Biochemist: The target is an acetyltransferase (GNAT) domain-containing protein from Arthrobacter: MARWHWSCRSITTPEAWTLLLGIWYDGVIIGCQDIGAKDFSVLKTVSTGSWLKQSAQGLGLGKEMRAAVVSYAFDHLRADIAESEAAAWNEKSLGVSRALGYELNGTYRTNWGPKVEEVQRVRLTPETFKRPNWTLKVEGHEPWARFLGLD

The starting binder is a nanobody: QVQLVESGGGLVQAGGSLRLSCAASGRTFILIVMGWFRQAPGKEREFVAAIILDVDLTYYADSVKGRFTISRDNAKNTVYLQMNSLKPEDTAVYYCAAAPGLRGDYRGLRRADYWGQGTQVTVSS

The predicted pose of the binder on its target:
């Protein structure tokens, strides 16, 4: 089974923070997921990004890792909105977003490399989140919540 | 804030090797990813390689896979790009770049907030 660890530092002011999470499967790191926010006390909005080794793709791990970080954001951080994005051609990433209940939230272009790419933004709320059938266990939340002033 | 300073560029014969360094200073604890971009004259800047700090996961552009290796010094805020089997088409200004987040499901260092001034790499035939 996949295990999720705090494996990184965070940028920690209540006004701007990012947590990087390493993703370990059978003792081997296979990817990472970050979660961050600006002005969270007012906006209650987090953003996420992820990377998963190609050899680990197609095993359902992308959905599991996104579901875990979003569950944390909604249930422990009390976020109202989780945002993410992917290149418009990235059907695996957009498929994970659809499977979890994300809705399309506009596009924009970027000139990244030799040609223009279109980026699809997606948005999720606690009401539309298609929750997993497993329960997230969280360790280390209380010191983090205290630092952010959430309790 | 964060300052990035590249070094190690120069002139090298095709087939040769070169190692670039990028030293980060300032509020380096905010950085989550560092990497390299390059820009040849008259071309758009393109991604080369990135490393996700603390977990040491790496990404490479297809054009450099197997030839370039990105790494970092755990004791210093320095990232390296080892460039082997260099080709004339690798000639470019190489820029160090860094960001405090990944932001989306995209290739490597998608958005860079901090940039170095660049170091020239010239590969002669």
């Amino acid at each position: 089974m996949a295990r999720w660890h705090w494996s990184c530092r965070s940028i920690t002011t209540p006004e701007a923070w990012t947590l990087l999470l390493g993703i370990w499967y059978d003792g081997v790191i296979i990817g990472c997921q970050d979660i961050g926010a600006k002005d969270f006390s007012v906006l209650k909005t987090v953003s996420t990004g992820s990377w998963l080794k190609q050899s680990a793709q197609g095993l359902g791990l992308g959905k599991e890792m996104r579901a875990a970080v979003v569950s944390y954001a909604f249930d422990h951080l009390r976020a109202d909105i989780a945002e993410s994005e992917a290149a418009a051609w990235n059907e695996k990433s957009l498929g994970v977003s659809r499977a979890l209940g994300y809705e399309l939230n506009g596009t924009y272009r970027t000139n990244w490399g030799p040609k223009v790419e279109e980026v699809q933004r997606v948005r999720l709320t606690p009401e539309t989140f298609k929750r997993p059938n497993w329960t997230l266990k969280v360790e280390g939340h209380e010191p983090w919540a205290r630092f952010l002033g959430l309790d | 804030q964060v300052q990035l300073v590249e070094s190690g560029g120069g002139l090298v014969q095709a087939g040769g090797s070169l190692r670039l360094s990028c030293a980060a200073s300032g509020r380096t604890f905010i950085l989550i990813v560092m990497g390299w971009f390059r820009q040849a004259p008259g071309k758009e800047r393109e991604f080369v390689a990135a490393i996700i700090l603390d977990v040491d996961l790496t990404y490479y552009a297809d054009s450099v896979k197997g030839r370039f290796t990105i790494s970092r010094d755990n004791a210093k805020n320095t990232v390296y790009l080892q460039m082997n089997s260099l080709k004339p088409e690798d000639t470019a200004v190489y820029y160090c770049a860094a960001a405090p987040g990944l932001r989306g499901d995209y290739r490597g260092l998608r958005r860079a907030d901090y940039w170095g001034q660049g170091t020239q790499v010239t590969v002669s035939s």

Where do they meet?

Structural biologist: Every structure and effect here comes from computational modelling of the interface, not from measurement. Numbering is sequential along each chain, not by an antibody scheme. The binder's CDR1 and CDR2 cover target I11, L20, I29 and W51, while CDR3 runs along the strand bearing target S50 and reaches R66 and W112.

Biochemist: The first step changes binder D to G at position 105 and Y to T at 106. What happens to complex formation?

Structural biologist: It is predicted to be about the same, so the start remains the working design. D105 forms a salt bridge with target R66, and Y106 lies against target A87 and W112. The variant cannot be placed reliably, leaving this tolerance unexplained.

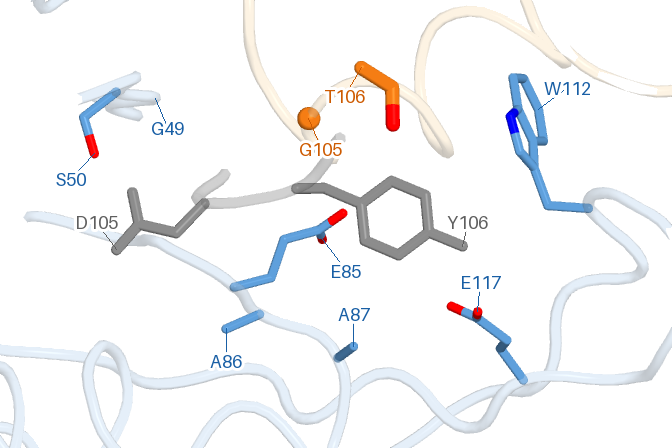
D to G at 105 and Y to T at 106, overlaid on the earlier pose near target S50, E85 and W112, with old side chains gray, new ones orange and target residues blue. Only one of the repeated predictions is pictured each time, with dashes for its possible hydrogen bonds; the text counts only contacts that most of the models share.

Biochemist: Do L to D at position 102 and G to D at 104 impair binding?

Structural biologist: Yes, predicted binding is impaired, and the pair is dropped. L102 rests on target D34, G49 and S50, while G104 pairs with the target backbone. The new pose is uncertain, but an aspartate at 102 might repel D34.

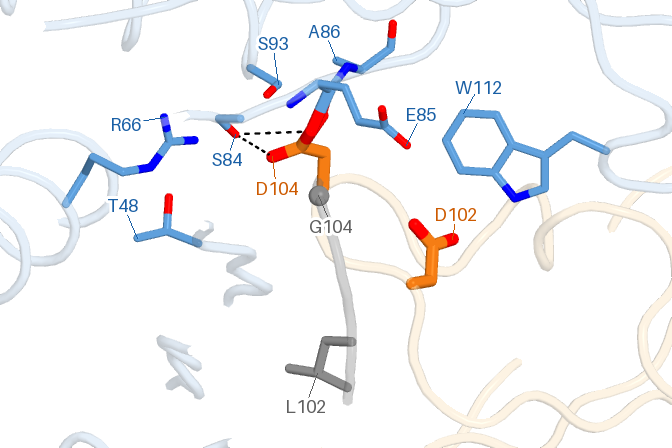
L to D at 102 and G to D at 104, with target T48, R66 and E85.

Biochemist: Is G to R at position 101, with G to D at 104, worth pursuing?

Structural biologist: Yes, it is predicted to bind far better and becomes the working design. Where G101 grazes target D34, arginine forms a salt bridge and also hydrogen-bonds to target S47. Position 104 trades backbone pairing for hydrogen bonds to target A87 and N90. Charge complementarity plausibly helps, but the pose shifts and neither substitution is isolated.

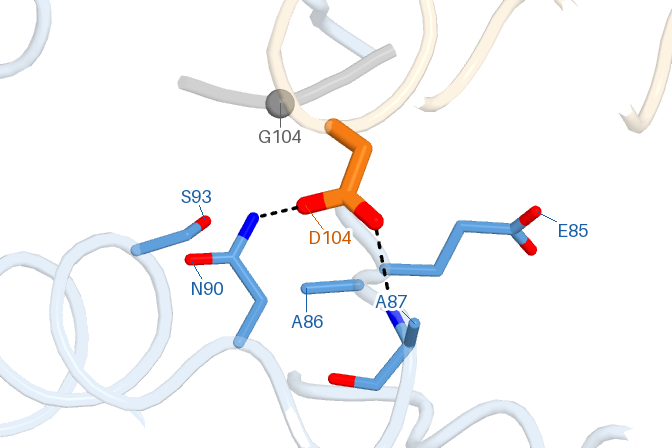
G to D at 104, with the old binder overlaid on the new pose near target A86, A87 and N90.

Biochemist: What does G to E at position 108 do to complex formation?

Structural biologist: It is predicted to be favoured, and E108 is kept. Glycine has no stable contact, whereas glutamate lies against target A86 and W89 and hydrogen-bonds to N90 and the A87 backbone. Its carboxylate probably supplies acceptors that suit this patch.

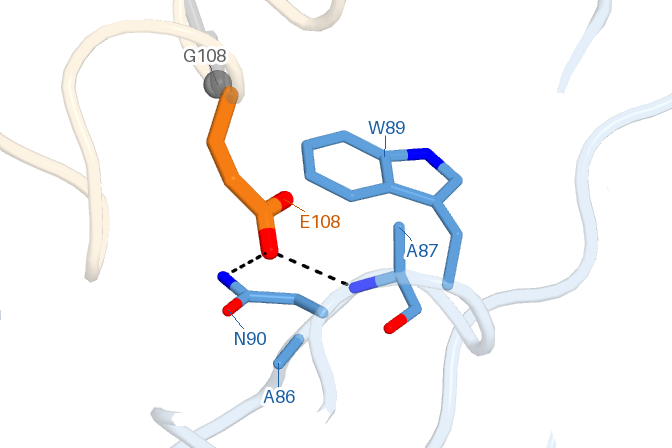
G to E at 108, with target A86, A87, W89 and N90.

Biochemist: Do D to Y at position 105 and R to S at 111 impair binding?

Structural biologist: Yes, severely in the prediction, so neither stays. D105 makes backbone hydrogen bonds with target S50 and W51, and R111 pairs with target E85. Serine cannot keep that salt bridge and tyrosine may crowd the loop, though the variant has no dependable pose to confirm this.

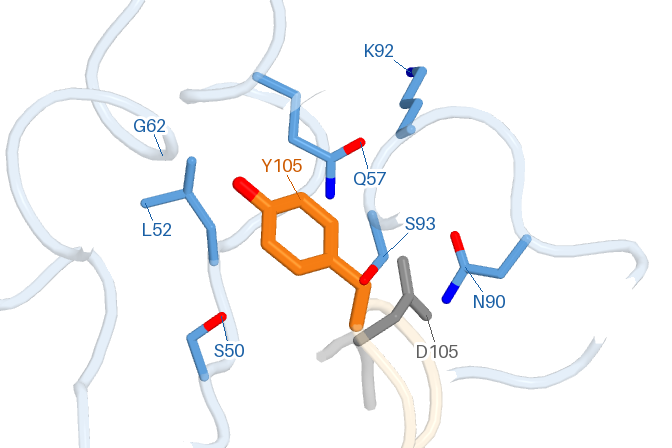
D to Y at 105, with target S50, N90 and S93.

Biochemist: Is I to S at position 30, with R to G at 103, worth pursuing?

Structural biologist: Yes, modelled binding improves, and both carry forward. Position 30 goes from no steady contact to brushing target I11. G103 keeps the backbone hydrogen bonds arginine makes to target S50 and W51. Glycine may help the loop settle, though the two effects cannot be separated.

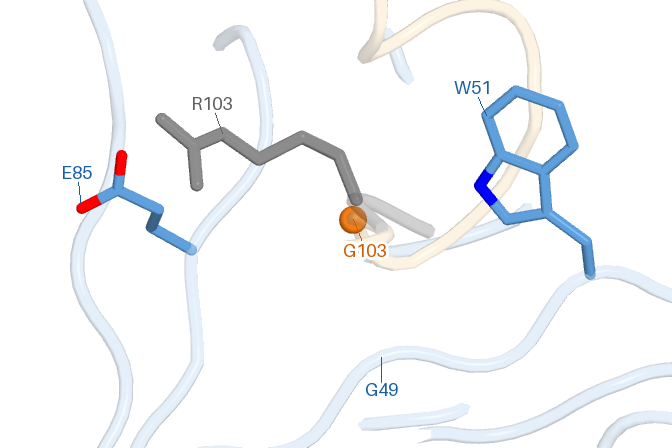
R to G at 103, with target G49, W51 and E85.

Biochemist: How do F to L at position 29 and Y to P at 106 affect complex formation?

Structural biologist: It is predicted to be disfavoured, and the working design stands. Either residue at 29 only skims the target. Proline, like tyrosine, contacts target W51, but binder L109 loses that contact, perhaps because the loop is distorted.

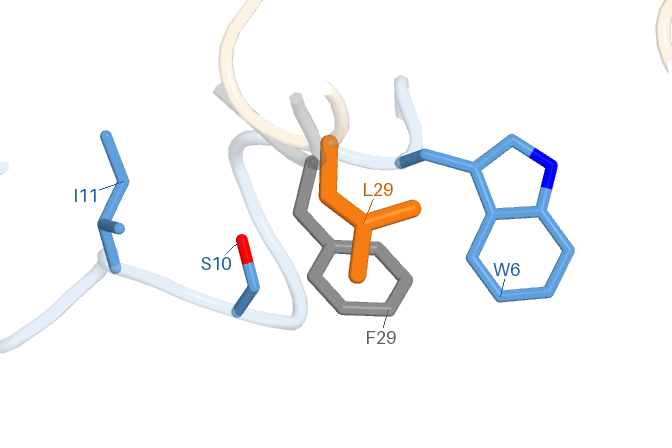
F to L at 29, with target W6, S10 and I11.

Biochemist: Does D to S at position 54, with Y to P at 106, impair binding?

Structural biologist: Yes, weaker binding is expected, so both are dropped. Serine still touches target R9 but loses aspartate's salt bridge to it and its contact with target L20. P106 stays against target W51. The lost charge pair may matter, but proline confounds the comparison.

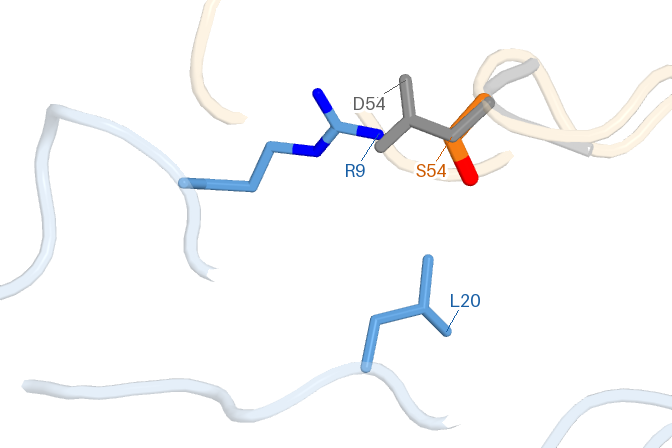
D to S at 54, with target R9 and L20.

Biochemist: Is F to L at position 29, with Y to H at 59, worth pursuing?

Structural biologist: No, it is predicted to bind far worse. Y59 lies along target W51 through Q54, hydrogen-bonding to the W51 and L52 backbone. Histidine retains only packing against W51, and position 29 loses its faint contacts. The shorter ring probably cannot match tyrosine's reach, although this step does not isolate it.

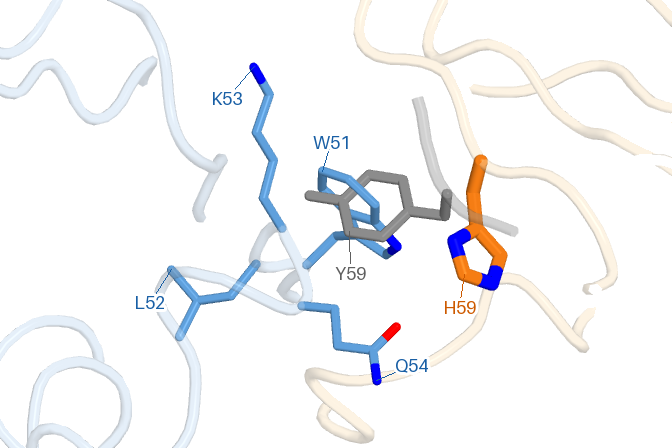
Y to H at 59, with target W51, L52, K53 and Q54.

Biochemist: What about complex formation with V to A at position 33 and R to Y at 107?

Structural biologist: It is predicted to be strongly disfavoured, so neither is kept. Alanine loses valine's contact with target W51. R107 rests on target W89 and hydrogen-bonds to N90, whereas tyrosine meets target S55 instead. Either loss could be responsible.

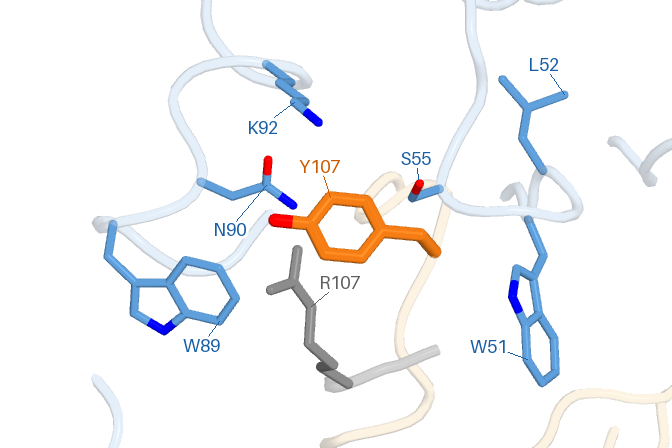
R to Y at 107, with the old binder overlaid on the new pose near target S55, W89 and N90.

Biochemist: Does Y to P at position 106 alone impair binding?

Structural biologist: Yes, predicted binding falls sharply, so tyrosine stays. Both residues touch target W51, and the contacts explain neither the loss nor why the earlier pairs containing proline suffer less. Proline may constrain the backbone or replace an aromatic surface poorly.

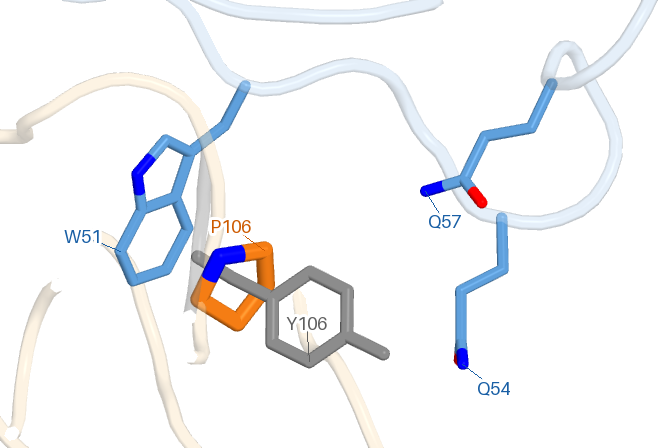
Y to P at 106, with target W51, Q54 and Q57.

Biochemist: Is L to P at position 57, with R to A at 107, worth pursuing?

Structural biologist: No, computed binding is much worse. L57 covers target I29, G31 and K53, while proline scarcely reaches I29. Alanine gives up arginine's hold on target W89 and N90, and the pose shifts. Both replacements at 107 accompany large losses, suggesting arginine matters, but neither comes alone.

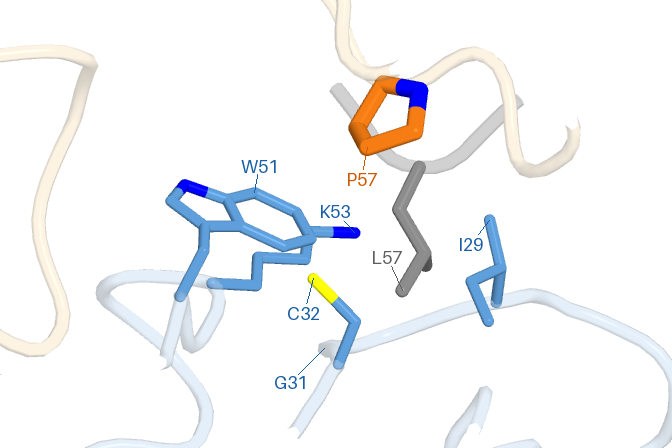
L to P at 57, with target I29, G31 and K53.

Biochemist: How does D to G at position 105 alone affect complex formation?

Structural biologist: It is predicted to be strongly disfavoured, so aspartate remains. D105 now hydrogen-bonds to target N90 and, through its backbone, to W51. Glycine merely brushes them, and binder F37 and R45 lose their packing against target W112. The same substitution is tolerated in the first step, so its cost seems to depend on the surrounding loop and pose.

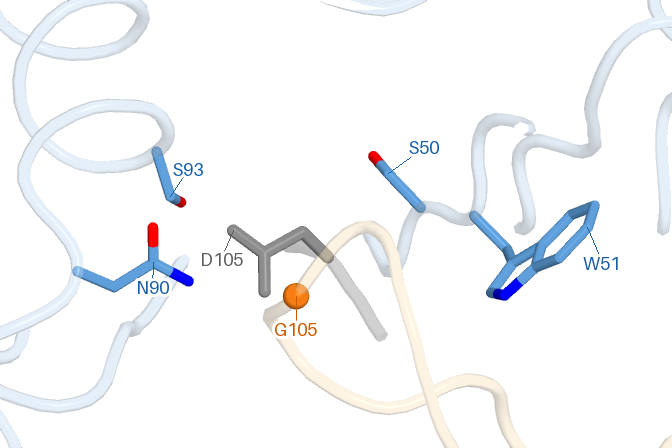
D to G at 105, with target S50, W51, N90 and S93.

Biochemist: Do S to A at position 30 and P to F at 100 impair binding?

Structural biologist: Yes, modelled binding weakens, and neither is retained. Position 30 loses a glancing contact with target I11, and either residue at 100 just grazes target T18. These contacts explain little, though proline may help shape CDR3.

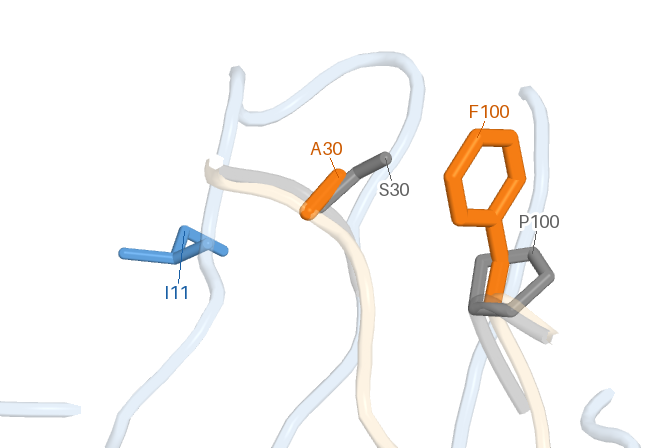
S to A at 30 and P to F at 100, with target I11.

Biochemist: Is F to I at position 29, with L to A at 102, worth pursuing?

Structural biologist: No, it is expected to bind far worse. Isoleucine makes firmer contact with target I11, but alanine loses leucine's packing against target C32, Q33, D34 and G49, while keeping the backbone bond to D34. An underfilled surface is a plausible cause, though not an isolated one.

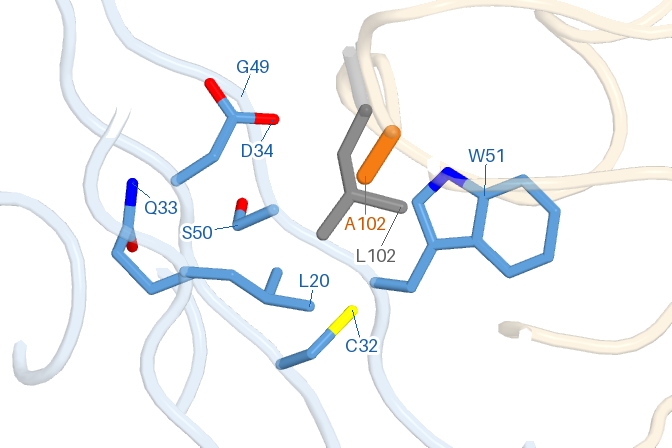
L to A at 102, with target C32, Q33, D34, G49 and W51.

Biochemist: Which design comes out best?

Structural biologist: The working design from step six, carrying S30, R101, G103, D104 and E108. It has a confidently modelled interface and is predicted to bind far better than the start: QVQLVESGGGLVQAGGSLRLSCAASGRTFSLIVMGWFRQAPGKEREFVAAIILDVDLTYYADSVKGRFTISRDNAKNTVYLQMNSLKPEDTAVYYCAAAPRLGDDYRELRRADYWGQGTQVTVSS

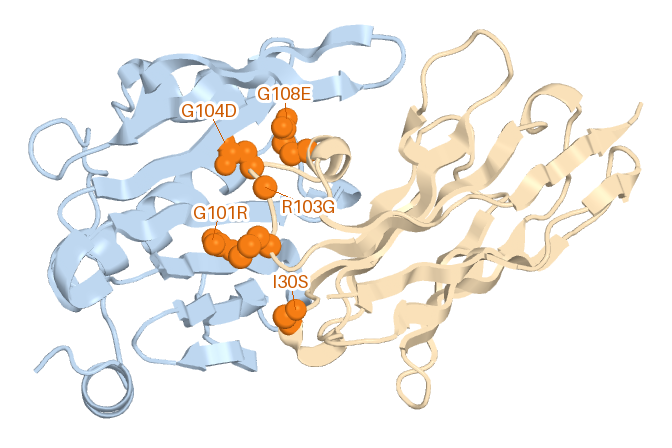
The final complex, with the target pale blue, the binder pale orange and side chains that differ from the start as orange spheres.

Biochemist: What does this target want from a binder?

Structural biologist: The predictions favour hydrophobic and aromatic side chains around target W51, supplied by binder V33, Y59, L102 and Y106, with L57 covering target I29. They favour a CDR3 with arginine at 101 for target D34, glycine at 103 against the S50 strand, and aspartate at 104 for target R66. Binder D105, R107 and E108 provide hydrogen bonds to target N90, while D54 and R111 complement target R9 and E85.

The evidence is cleanest for D105, Y106 and E108, where single substitutions isolate the effect; the rest relies on pairs and contacts. The predictions argue against proline at 106 and, in this loop, glycine at 105. More tentatively, they discourage proline at 57, a small or acidic residue at 102, shorter side chains at 33 and 59, and giving up the arginines at 107 and 111.